# Shaping a minibinder for a phage head-tail joining protein

The target is a phage head-tail joining protein from Eubacteriales, possibly a single domain of it.

Target sequence: MNPGELRHRIEVWGKEQIETELEEMDFIDSKLKTIWASIIPQTGNLQKGQVETILTNTTHKIICRYSAAKDITSDMYIKFRGQRFDIKYILNPYFKNELLEIFVEQVIE

The site spans the target's N-terminal segment and several of its strands. The binder is a 76-residue minibinder with two helices joined by a loop.

Starting binder: QSQAIAELEEQTDELEAQSDALMDQLMKAQGGQGGPAAYARYLQLDREIDEVQEELNRNIRQQNRLRRRLRRRRQQ

Predicted starting complex, target first:
């Protein structure tokens, strides 16, 4: 995938551990970073091959630079233009550490 | 203290503009002909984008820290 098509800035959100005033540890959701990405709708019911059958619950594929996203894990989520996307699966399809594919499900309401 | 957050948000806008310009240049470098000079420019731009993104990440973490402090003060 050509990085020149990464034209959207998206937000990566996740839990941050904080220490409360009572010296207790807690977690809150915070924006962790923004990254450049491509967001590609998947029709959700298209099947072109065997790999796509394991991704039937995804609504979008996000493509981003490896260096920007190598620390993203599936317990994080994406926000873009007021929409939330839960991360389902992360692939490094070329093993060259240049691009990552993040498969997400858009949260409706 | 809300002044500090506003300043960080202003810096975020500037850094995002820098990132936009660098990404546009990166896209043009990828569209050019190959060769050692083109590849060297791509690598330089990739590093510059990473540096700007790291500064953005630090900025975001600082904003998160300041907002948490303000929320605690308002609640007690």
């Amino acid at each position: 995938m050509n990085p020149g098509e990464l034209r959207h800035r998206i937000e990566v959100w996740g839990k941050e551990q904080i220490e409360t005033e009572l010296e207790e540890m807690d977690f809150i959701d915070s924006k962790l970073k923004t990254i450049w990405a491509s967001i590609i709708p998947q029709t959700g019911n298209l099947q072109k091959g065997q790999v796509e059958t394991i991704l039937t619950n995804t609504t979008h594929k996000i493509i981003c630079r490896y260096s920007a996203a190598k620390d993203i894990t599936s317990d994080m989520y994406i926000k873009f233009r007021g929409q939330r996307f839960d991360i389902k699966y992360i692939l490094n399809p070329y093993f060259k550490n240049e691009l990552l594919e993040i498969f997400v499900e858009q949260v409706i309401e | 203290q809300s002044q500090a957050i506003a300043e960080l948000e202003e810096q975020t806008d500037e850094l995002e503009a820098q990132s936009d310009a660098l990404m546009d240049q990166l896209m043009k470098a990828q569209g050019g002909q190959g060769g050692p000079a083109a590849y060297a420019r791509y690598l330089q731009l990739d590093r510059e984008i990473d540096e700007v993104q790291e500064e953005l990440n630090r900025n975001i973490r600082q904003q998160n820290r300041l907002r948490r402090r303000l929320r605690r003060r308002r609640q007690q």

Every structure and outcome here is a computer prediction, with no laboratory measurement behind it. Each design mutates the working design, meaning the best binder so far, and is compared with it. Residues belong to the binder unless marked as the target's.

## 1. Position 32

Problem: Is the interaction with the target likely to be reinforced by glutamine in place of Gly32?

Solution: No, it is likely left as is. Neither residue makes a steady target contact from this loop position, so the added amide has no evident partner. Gly32 stays.

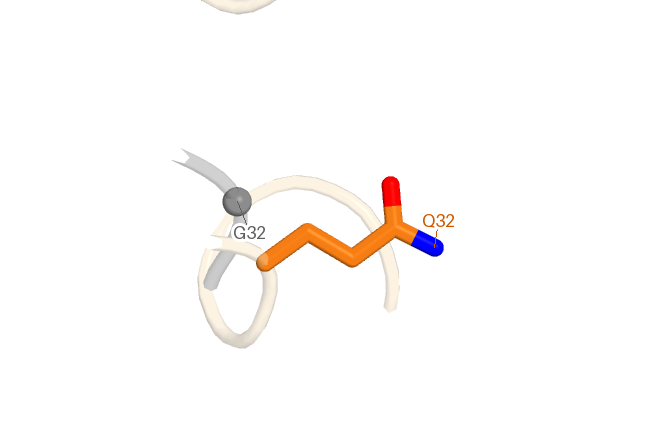
Glutamine in place of Gly32, with no target residue close enough to draw; close-ups show the old side chain in gray, the new in orange and target residues in blue. Throughout, dashed lines are the polar contacts of just the one model drawn; the discussion ignores those that don't recur across predictions.

## 2. Position 72

Problem: Does alanine in place of Arg72 send predicted binding up, down or neither?

Solution: Neither. Arg72, on helix 2, only grazes the target's Glu19 and Glu21, and alanine has no lasting contact. Opposite charges this loosely paired seem to contribute little. The mutation is set aside.

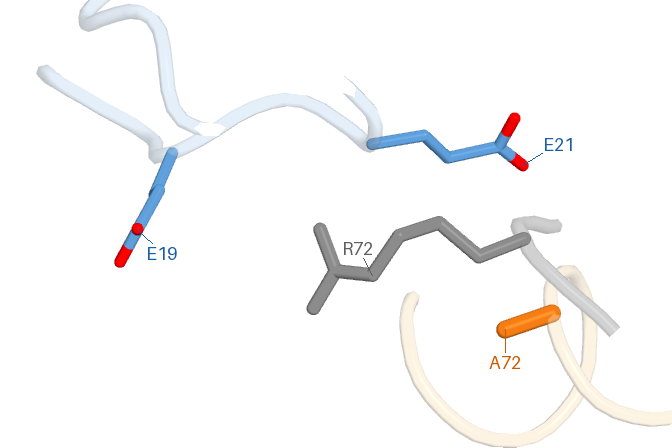
Alanine in place of Arg72, with target Glu19 and Glu21.

## 3. Position 28

Problem: Compared with the working design, does alanine in place of Lys28 improve predicted binding?

Solution: No, it is on a par. This helix 1 position engages the target with neither side chain, so trimming it removes no contact. Lys28 remains.

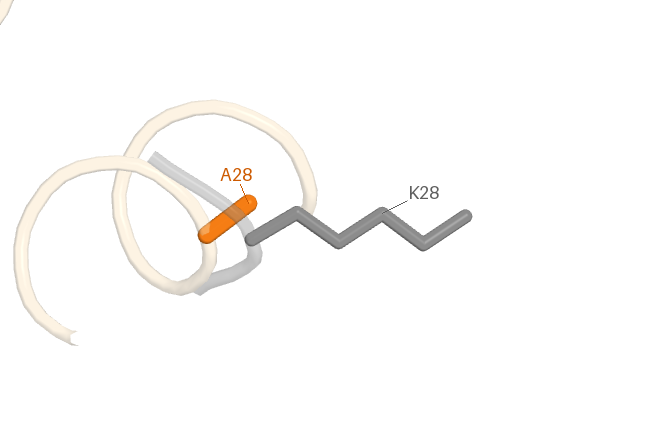
Alanine in place of Lys28, with no target residue near enough to show.

## 4. Position 19

Problem: Is alanine in place of Ser19 expected to harm binding?

Solution: No, it is predicted to be neutral. Ser19, on helix 1, hydrogen-bonds to the target's Trp36, while alanine rests against it. Asp20 picks up a hydrogen bond to that tryptophan, perhaps compensating. Met23 loses its contact there, and Met27 gains one with target Pro3. Serine is retained.

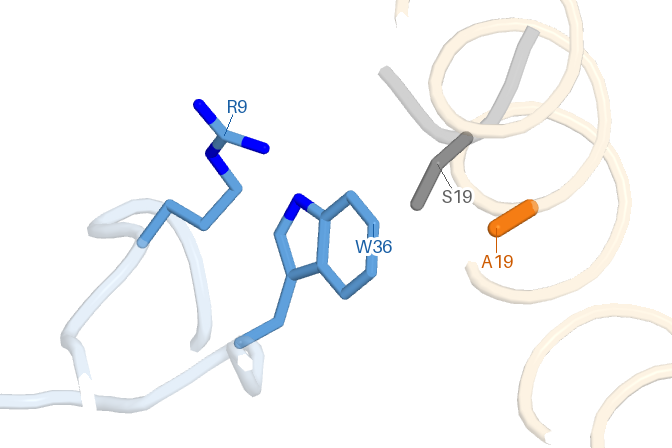
Alanine in place of Ser19, with target Arg9 and Trp36.

## 5. Position 71

Problem: Is methionine in place of Arg71 likely to strengthen the interaction?

Solution: No, it is likely unchanged. At this stage, neither the charged nor the hydrophobic side chain holds a contact from this spot late in helix 2. Arg71 stays.

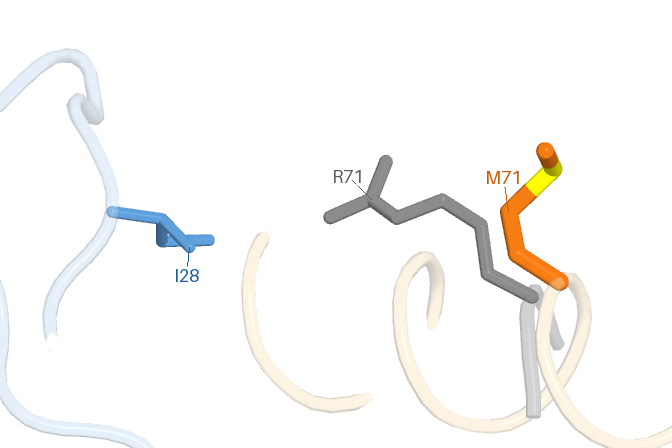
Methionine in place of Arg71, with target Ile28.

## 6. Positions 27 and 59

Problem: Which way does predicted binding move with glutamine in place of Met27 and threonine in place of Asn59?

Solution: Up, by a wide margin. Met27, on helix 1, lies against the target's Gly4 and Arg7. Glutamine keeps both contacts and adds a hydrogen bond to the Gly4 backbone, which methionine is poorly equipped to make. Position 59, on helix 2, has no steady contact before or after.

Leu26 also settles against target Pro3 and Gly4, and Gln53 gains a hydrogen bond to target Thr34, while Asp50 loses one to target Ser67 and Arg68 leaves target Ile28. Glutamine is the more obvious explanation, but neither mutation is tested alone. Both enter the working design.

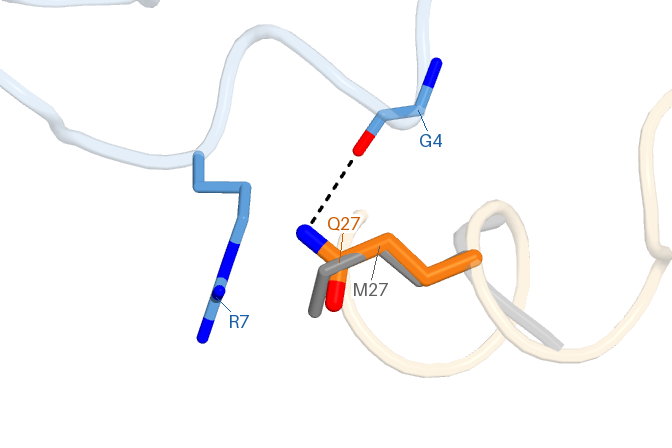
Glutamine in place of Met27, with target Gly4 and Arg7 and the old binder overlaid on the new pose.

## 7. Position 60

Problem: Does valine in place of Ile60 bring better predicted binding than the working design?

Solution: No, it declines sharply. Ile60, on helix 2, nestles against the target's Lys31 and Lys33, whose long side chains offer hydrocarbon surface despite their charged tips. With valine, the complex cannot be placed reliably. The missing carbon may be needed for packing, though there are no dependable new contacts to confirm this. Ile60 stays.

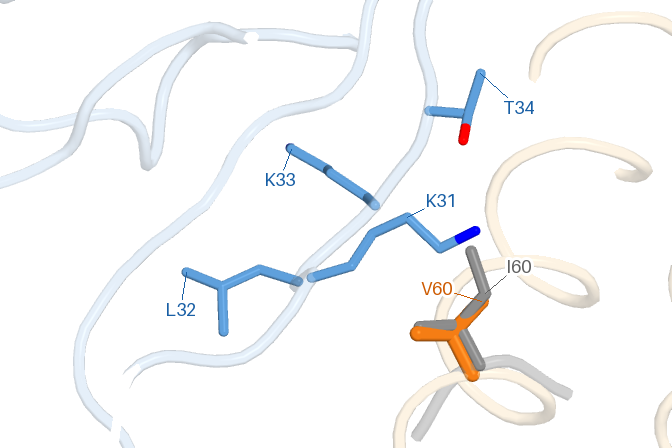
Valine in place of Ile60, with target Lys31, Leu32, Lys33 and Thr34.

## 8. Position 50

Problem: Is methionine in place of Asp50 deleterious to modelled binding?

Solution: No, it is predicted to be advantageous. Asp50, on helix 2, forms a salt bridge with the target's Arg65, and methionine packs against that arginine instead. Asp46 already pairs with Arg65, so a flexible nonpolar neighbor may be worth more than a second acid. Met50 joins the working design.

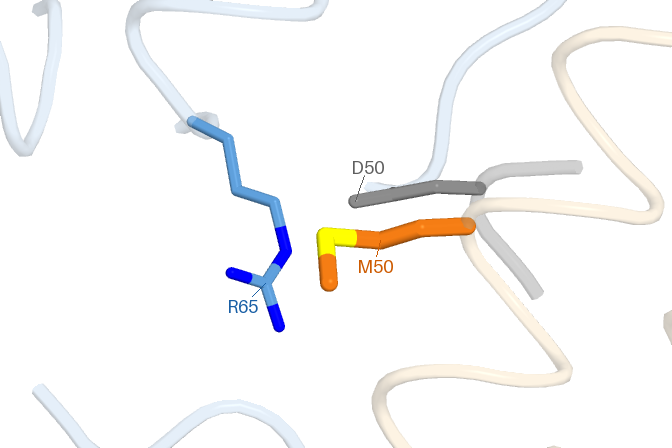
Methionine in place of Asp50, with target Arg65.

## 9. Position 2

Problem: Is arginine in place of Ser2 likely to reinforce the interaction?

Solution: No, it is likely much the same. At the start of helix 1, even the long arginine finds no steady partner on the target, just as serine finds none. Ser2 remains.

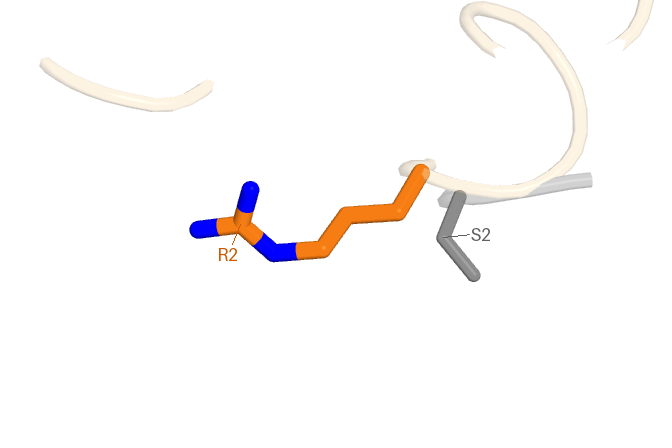
Arginine in place of Ser2, with no target residue within drawing range.

## 10. Positions 19 and 57

Problem: Is predicted binding up, down or flat with asparagine in place of Ser19 and threonine in place of Asn57?

Solution: Down, steeply. Asn19 touches the target's Trp36 without serine's hydrogen bond. On helix 2, Thr57 keeps Asn57's contact with target Lys33 but loses its hydrogen bond to the target's Thr34 backbone, possibly for lack of reach.

Helix 1 gains some contacts, but Tyr42 and Asp46 leave target Pro3, and Met50 leaves target Arg65. Either mutation could be responsible, and neither is kept.

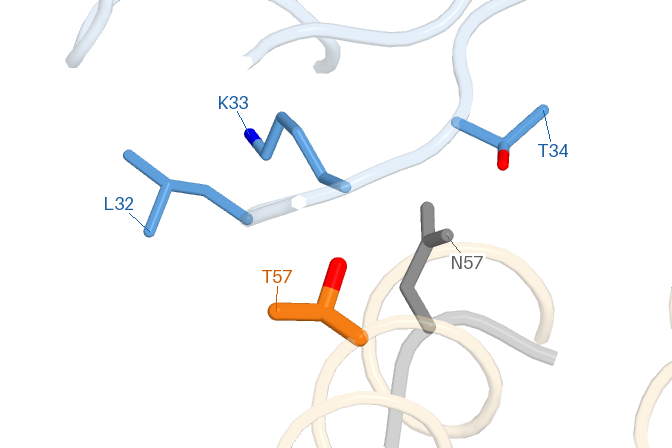
Threonine in place of Asn57, with target Leu32, Lys33 and Thr34.

## 11. Position 30

Problem: Against the working design, is binding predicted to improve with lysine in place of Gln30?

Solution: Yes, predicted binding improves. By now Gln30, in the loop, has no steady target contact, and lysine makes none either. Tyr42 gains a hydrogen bond to target Asn2, while Leu26 and Gln27 lose packing against target Gly4 and Gln75 loses a hydrogen bond to the target's Glu21 backbone. These shifts do not clearly explain the gain. Lys30 is carried forward.

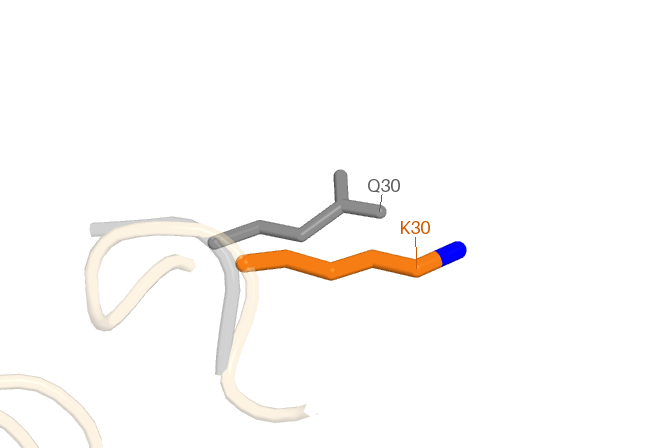
Lysine in place of Gln30, with no target residue close enough to appear.

## 12. Position 20

Problem: Is serine in place of Asp20 expected to be detrimental to binding?

Solution: Yes, it is predicted to hurt. Asp20, on helix 1, forms a salt bridge with the target's Arg9. Serine manages only an uncharged hydrogen bond, suggesting that the charge matters. Gln27 also loses its bond to the target's Gly4 backbone, although Leu26 regains contact there. Asp20 stays.

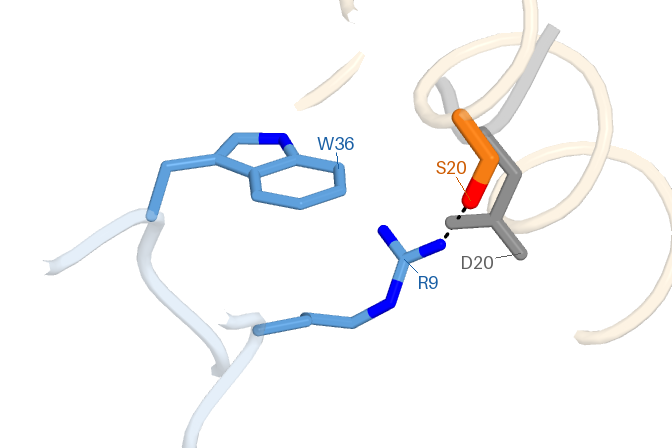
Serine in place of Asp20, with target Arg9 and Trp36.

## 13. Positions 19 and 23

Problem: Is the interaction likely to be reinforced by leucine in place of Ser19 and phenylalanine in place of Met23?

Solution: No, it is likely undermined. Leu19 trades serine's hydrogen bond to the target's Trp36 for packing against target Arg9 and Trp36. Phe23, a helical turn along, keeps methionine's contact with that tryptophan and adds target Arg7.

Meanwhile, Tyr42 loses its bond to target Asn2 and Ile60 leaves target Leu32. The combined bulk may disturb the wider fit. Both mutations are dropped.

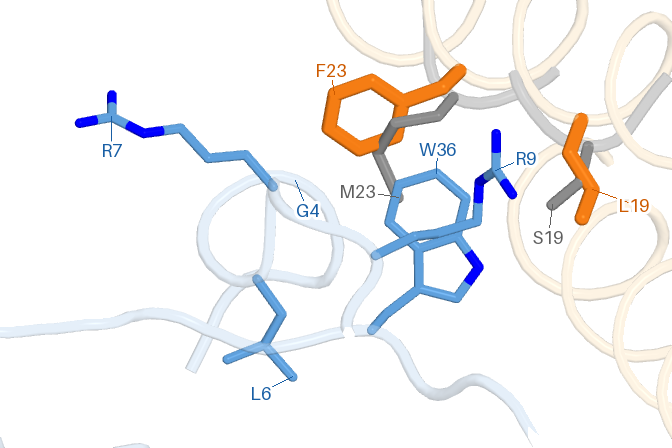
Leucine in place of Ser19 and phenylalanine in place of Met23, with target Gly4, Leu6, Arg7, Arg9 and Trp36.

## 14. Positions 20 and 42

Problem: Where does predicted binding go with lysine in place of Asp20 and leucine in place of Tyr42?

Solution: Far down. Lys20 lies against the target's Trp36 but cannot replace the salt bridge to target Arg9, a fellow positive charge. Tyr42, on helix 2, packs against target Pro3 and hydrogen-bonds to target Asn2 and the Gly4 backbone. Leucine, with no ring or hydroxyl, keeps none of this.

Gln53 also loses hydrogen bonds to target Thr34 and Trp36. Both mutations plausibly contribute, in unknown shares, and the working design stands.

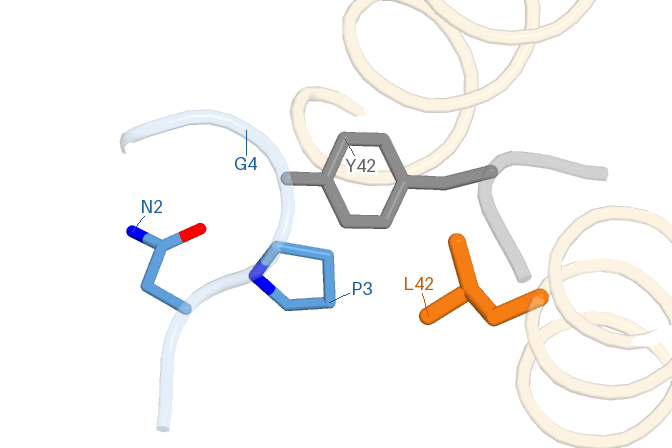
Leucine in place of Tyr42, with target Asn2, Pro3 and Gly4.

## 15. Position 74

Problem: Does alanine in place of Arg74 improve on the working design's predicted binding?

Solution: No, the two are comparable. Near the end of helix 2, neither residue has a lasting target contact, so the charge appears dispensable. The mutation is not adopted.

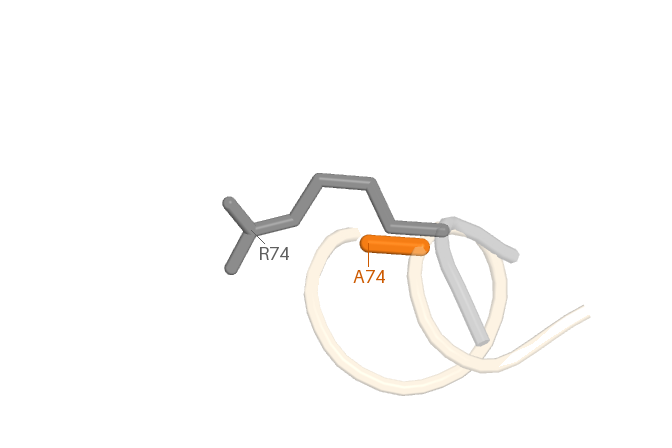
Alanine in place of Arg74, with no target residue near enough to draw.

## 16. Positions 16 and 19

Problem: Do valine in place of Glu16 and methionine in place of Ser19 harm modelled binding?

Solution: Yes, the pair is predicted to be deleterious. On helix 1, Val16 touches the target's Arg9 and Trp36 but gives up glutamate's salt bridge to that arginine. Met19 packs against target Trp36 where serine made a hydrogen bond.

The binder shifts, gaining a few contacts but losing the hydrogen bonds from Gln27 and Tyr42 to the target's N-terminal segment. The added packing apparently cannot cover the polar losses. Neither mutation is kept.

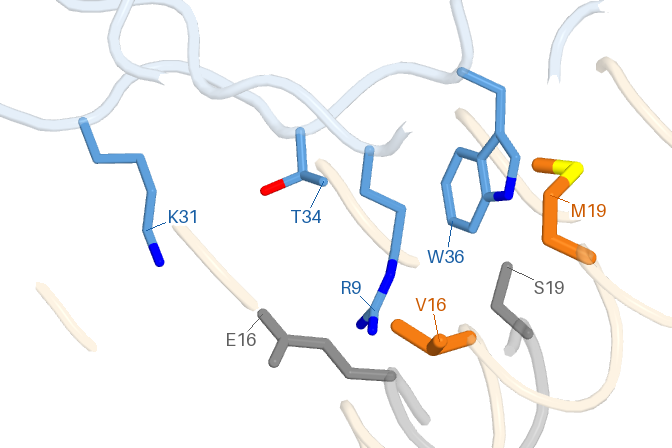
Valine in place of Glu16 and methionine in place of Ser19, with target Arg9, Lys31, Thr34 and Trp36.

## 17. Position 20

Problem: Is glutamate in place of Asp20 likely to strengthen the interaction?

Solution: No, it is likely left as is. Glutamate preserves the salt bridge to the target's Arg9 and also touches target Trp36. Alongside the serine and lysine results, this suggests that negative charge matters more than exact length. Asp20 remains.

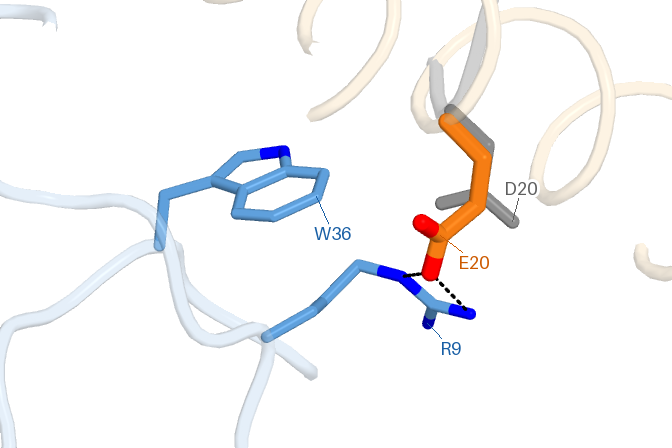
Glutamate in place of Asp20, with target Arg9 and Trp36.

## 18. Position 56

Problem: Does tryptophan in place of Leu56 raise predicted binding, lower it or leave it flat?

Solution: It lowers it greatly. Leu56, on helix 2, only brushes the target's Thr34, whereas tryptophan presses against target Arg9 and Thr34. Despite some new contacts elsewhere, Gln53 loses hydrogen bonds to target Thr34 and Trp36, and Tyr42 leaves target Pro3. The large ring probably crowds out more useful interactions. Leu56 stays.

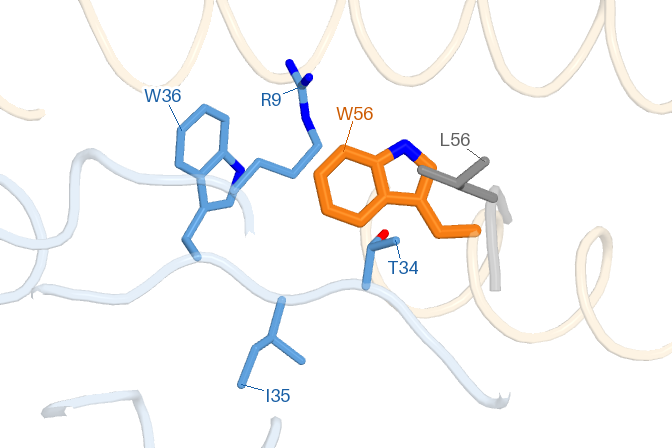
Tryptophan in place of Leu56, with target Arg9, Thr34, Ile35 and Trp36.

## 19. Position 46

Problem: Relative to the working design, does leucine in place of Asp46 improve predicted binding?

Solution: No, it falls dramatically. Asp46, on helix 2, touches the target's Pro3 and forms a salt bridge with target Arg65. With leucine, the binder adopts a different pose, in which Leu46 meets target Leu55 and Phe103. Since position 50 is already methionine, this removes the remaining acid paired with Arg65, which may have anchored the orientation. Asp46 is retained.

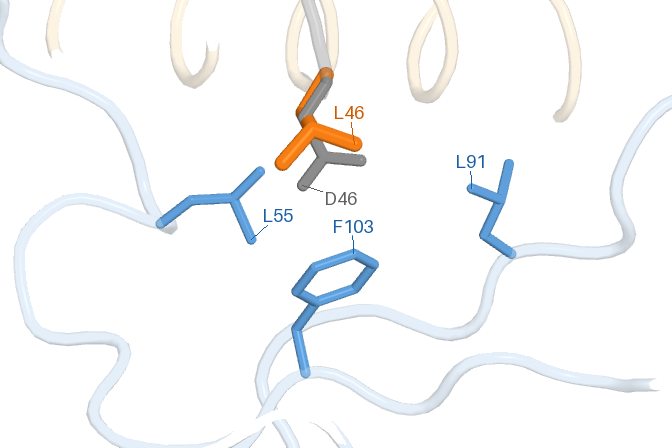
Leucine in place of Asp46, with target Leu55, Leu91 and Phe103 and the old binder overlaid on the new pose.

## What this target wants from a binder

The best binder overall is design 11, which carries Gln27, Lys30, Met50 and Thr59. It is predicted to bind far better than the starting design, with a confidently modelled interface.

Final binder: QSQAIAELEEQTDELEAQSDALMDQLQKAKGGQGGPAAYARYLQLDREIMEVQEELNRTIRQQNRLRRRLRRRRQQ

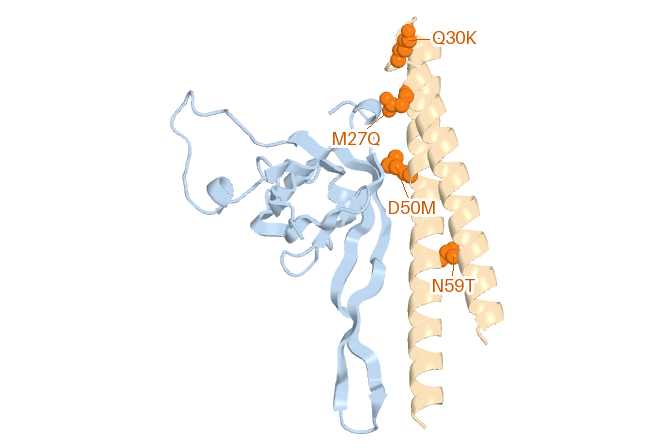
The final complex, with the target in pale blue, the binder in pale orange and side chains that differ from the start as orange spheres.

The predictions favor acids facing the target's arginines: aspartate or glutamate at position 20 for Arg9, supported by Glu16, and Asp46 for Arg65, with nonpolar Met50 alongside. Beside target Trp36, they favor a small serine or alanine at position 19. Larger residues there all fare worse, though each comes with a second mutation.

The favored design holds the target's N-terminal segment with Leu26 and the hydrogen-bonding side chains of Gln27 and Tyr42. Along the target strand spanning Lys31 to Trp36, the amides of Gln53, Asn57 and Asn64 bond to the backbone, while Ile60 supplies hydrophobic packing. Of these seven positions, only 60 is tested on its own. Lys30 is also favored, for unclear reasons.

The predictions argue against removing the charge at 20 or 46, shortening Ile60 to valine or putting tryptophan at 56. The mutations tried at 2, 28, 32, 71, 72 and 74 make little difference. Across this site, added bulk tends to fare poorly when it costs established hydrogen bonds or salt bridges.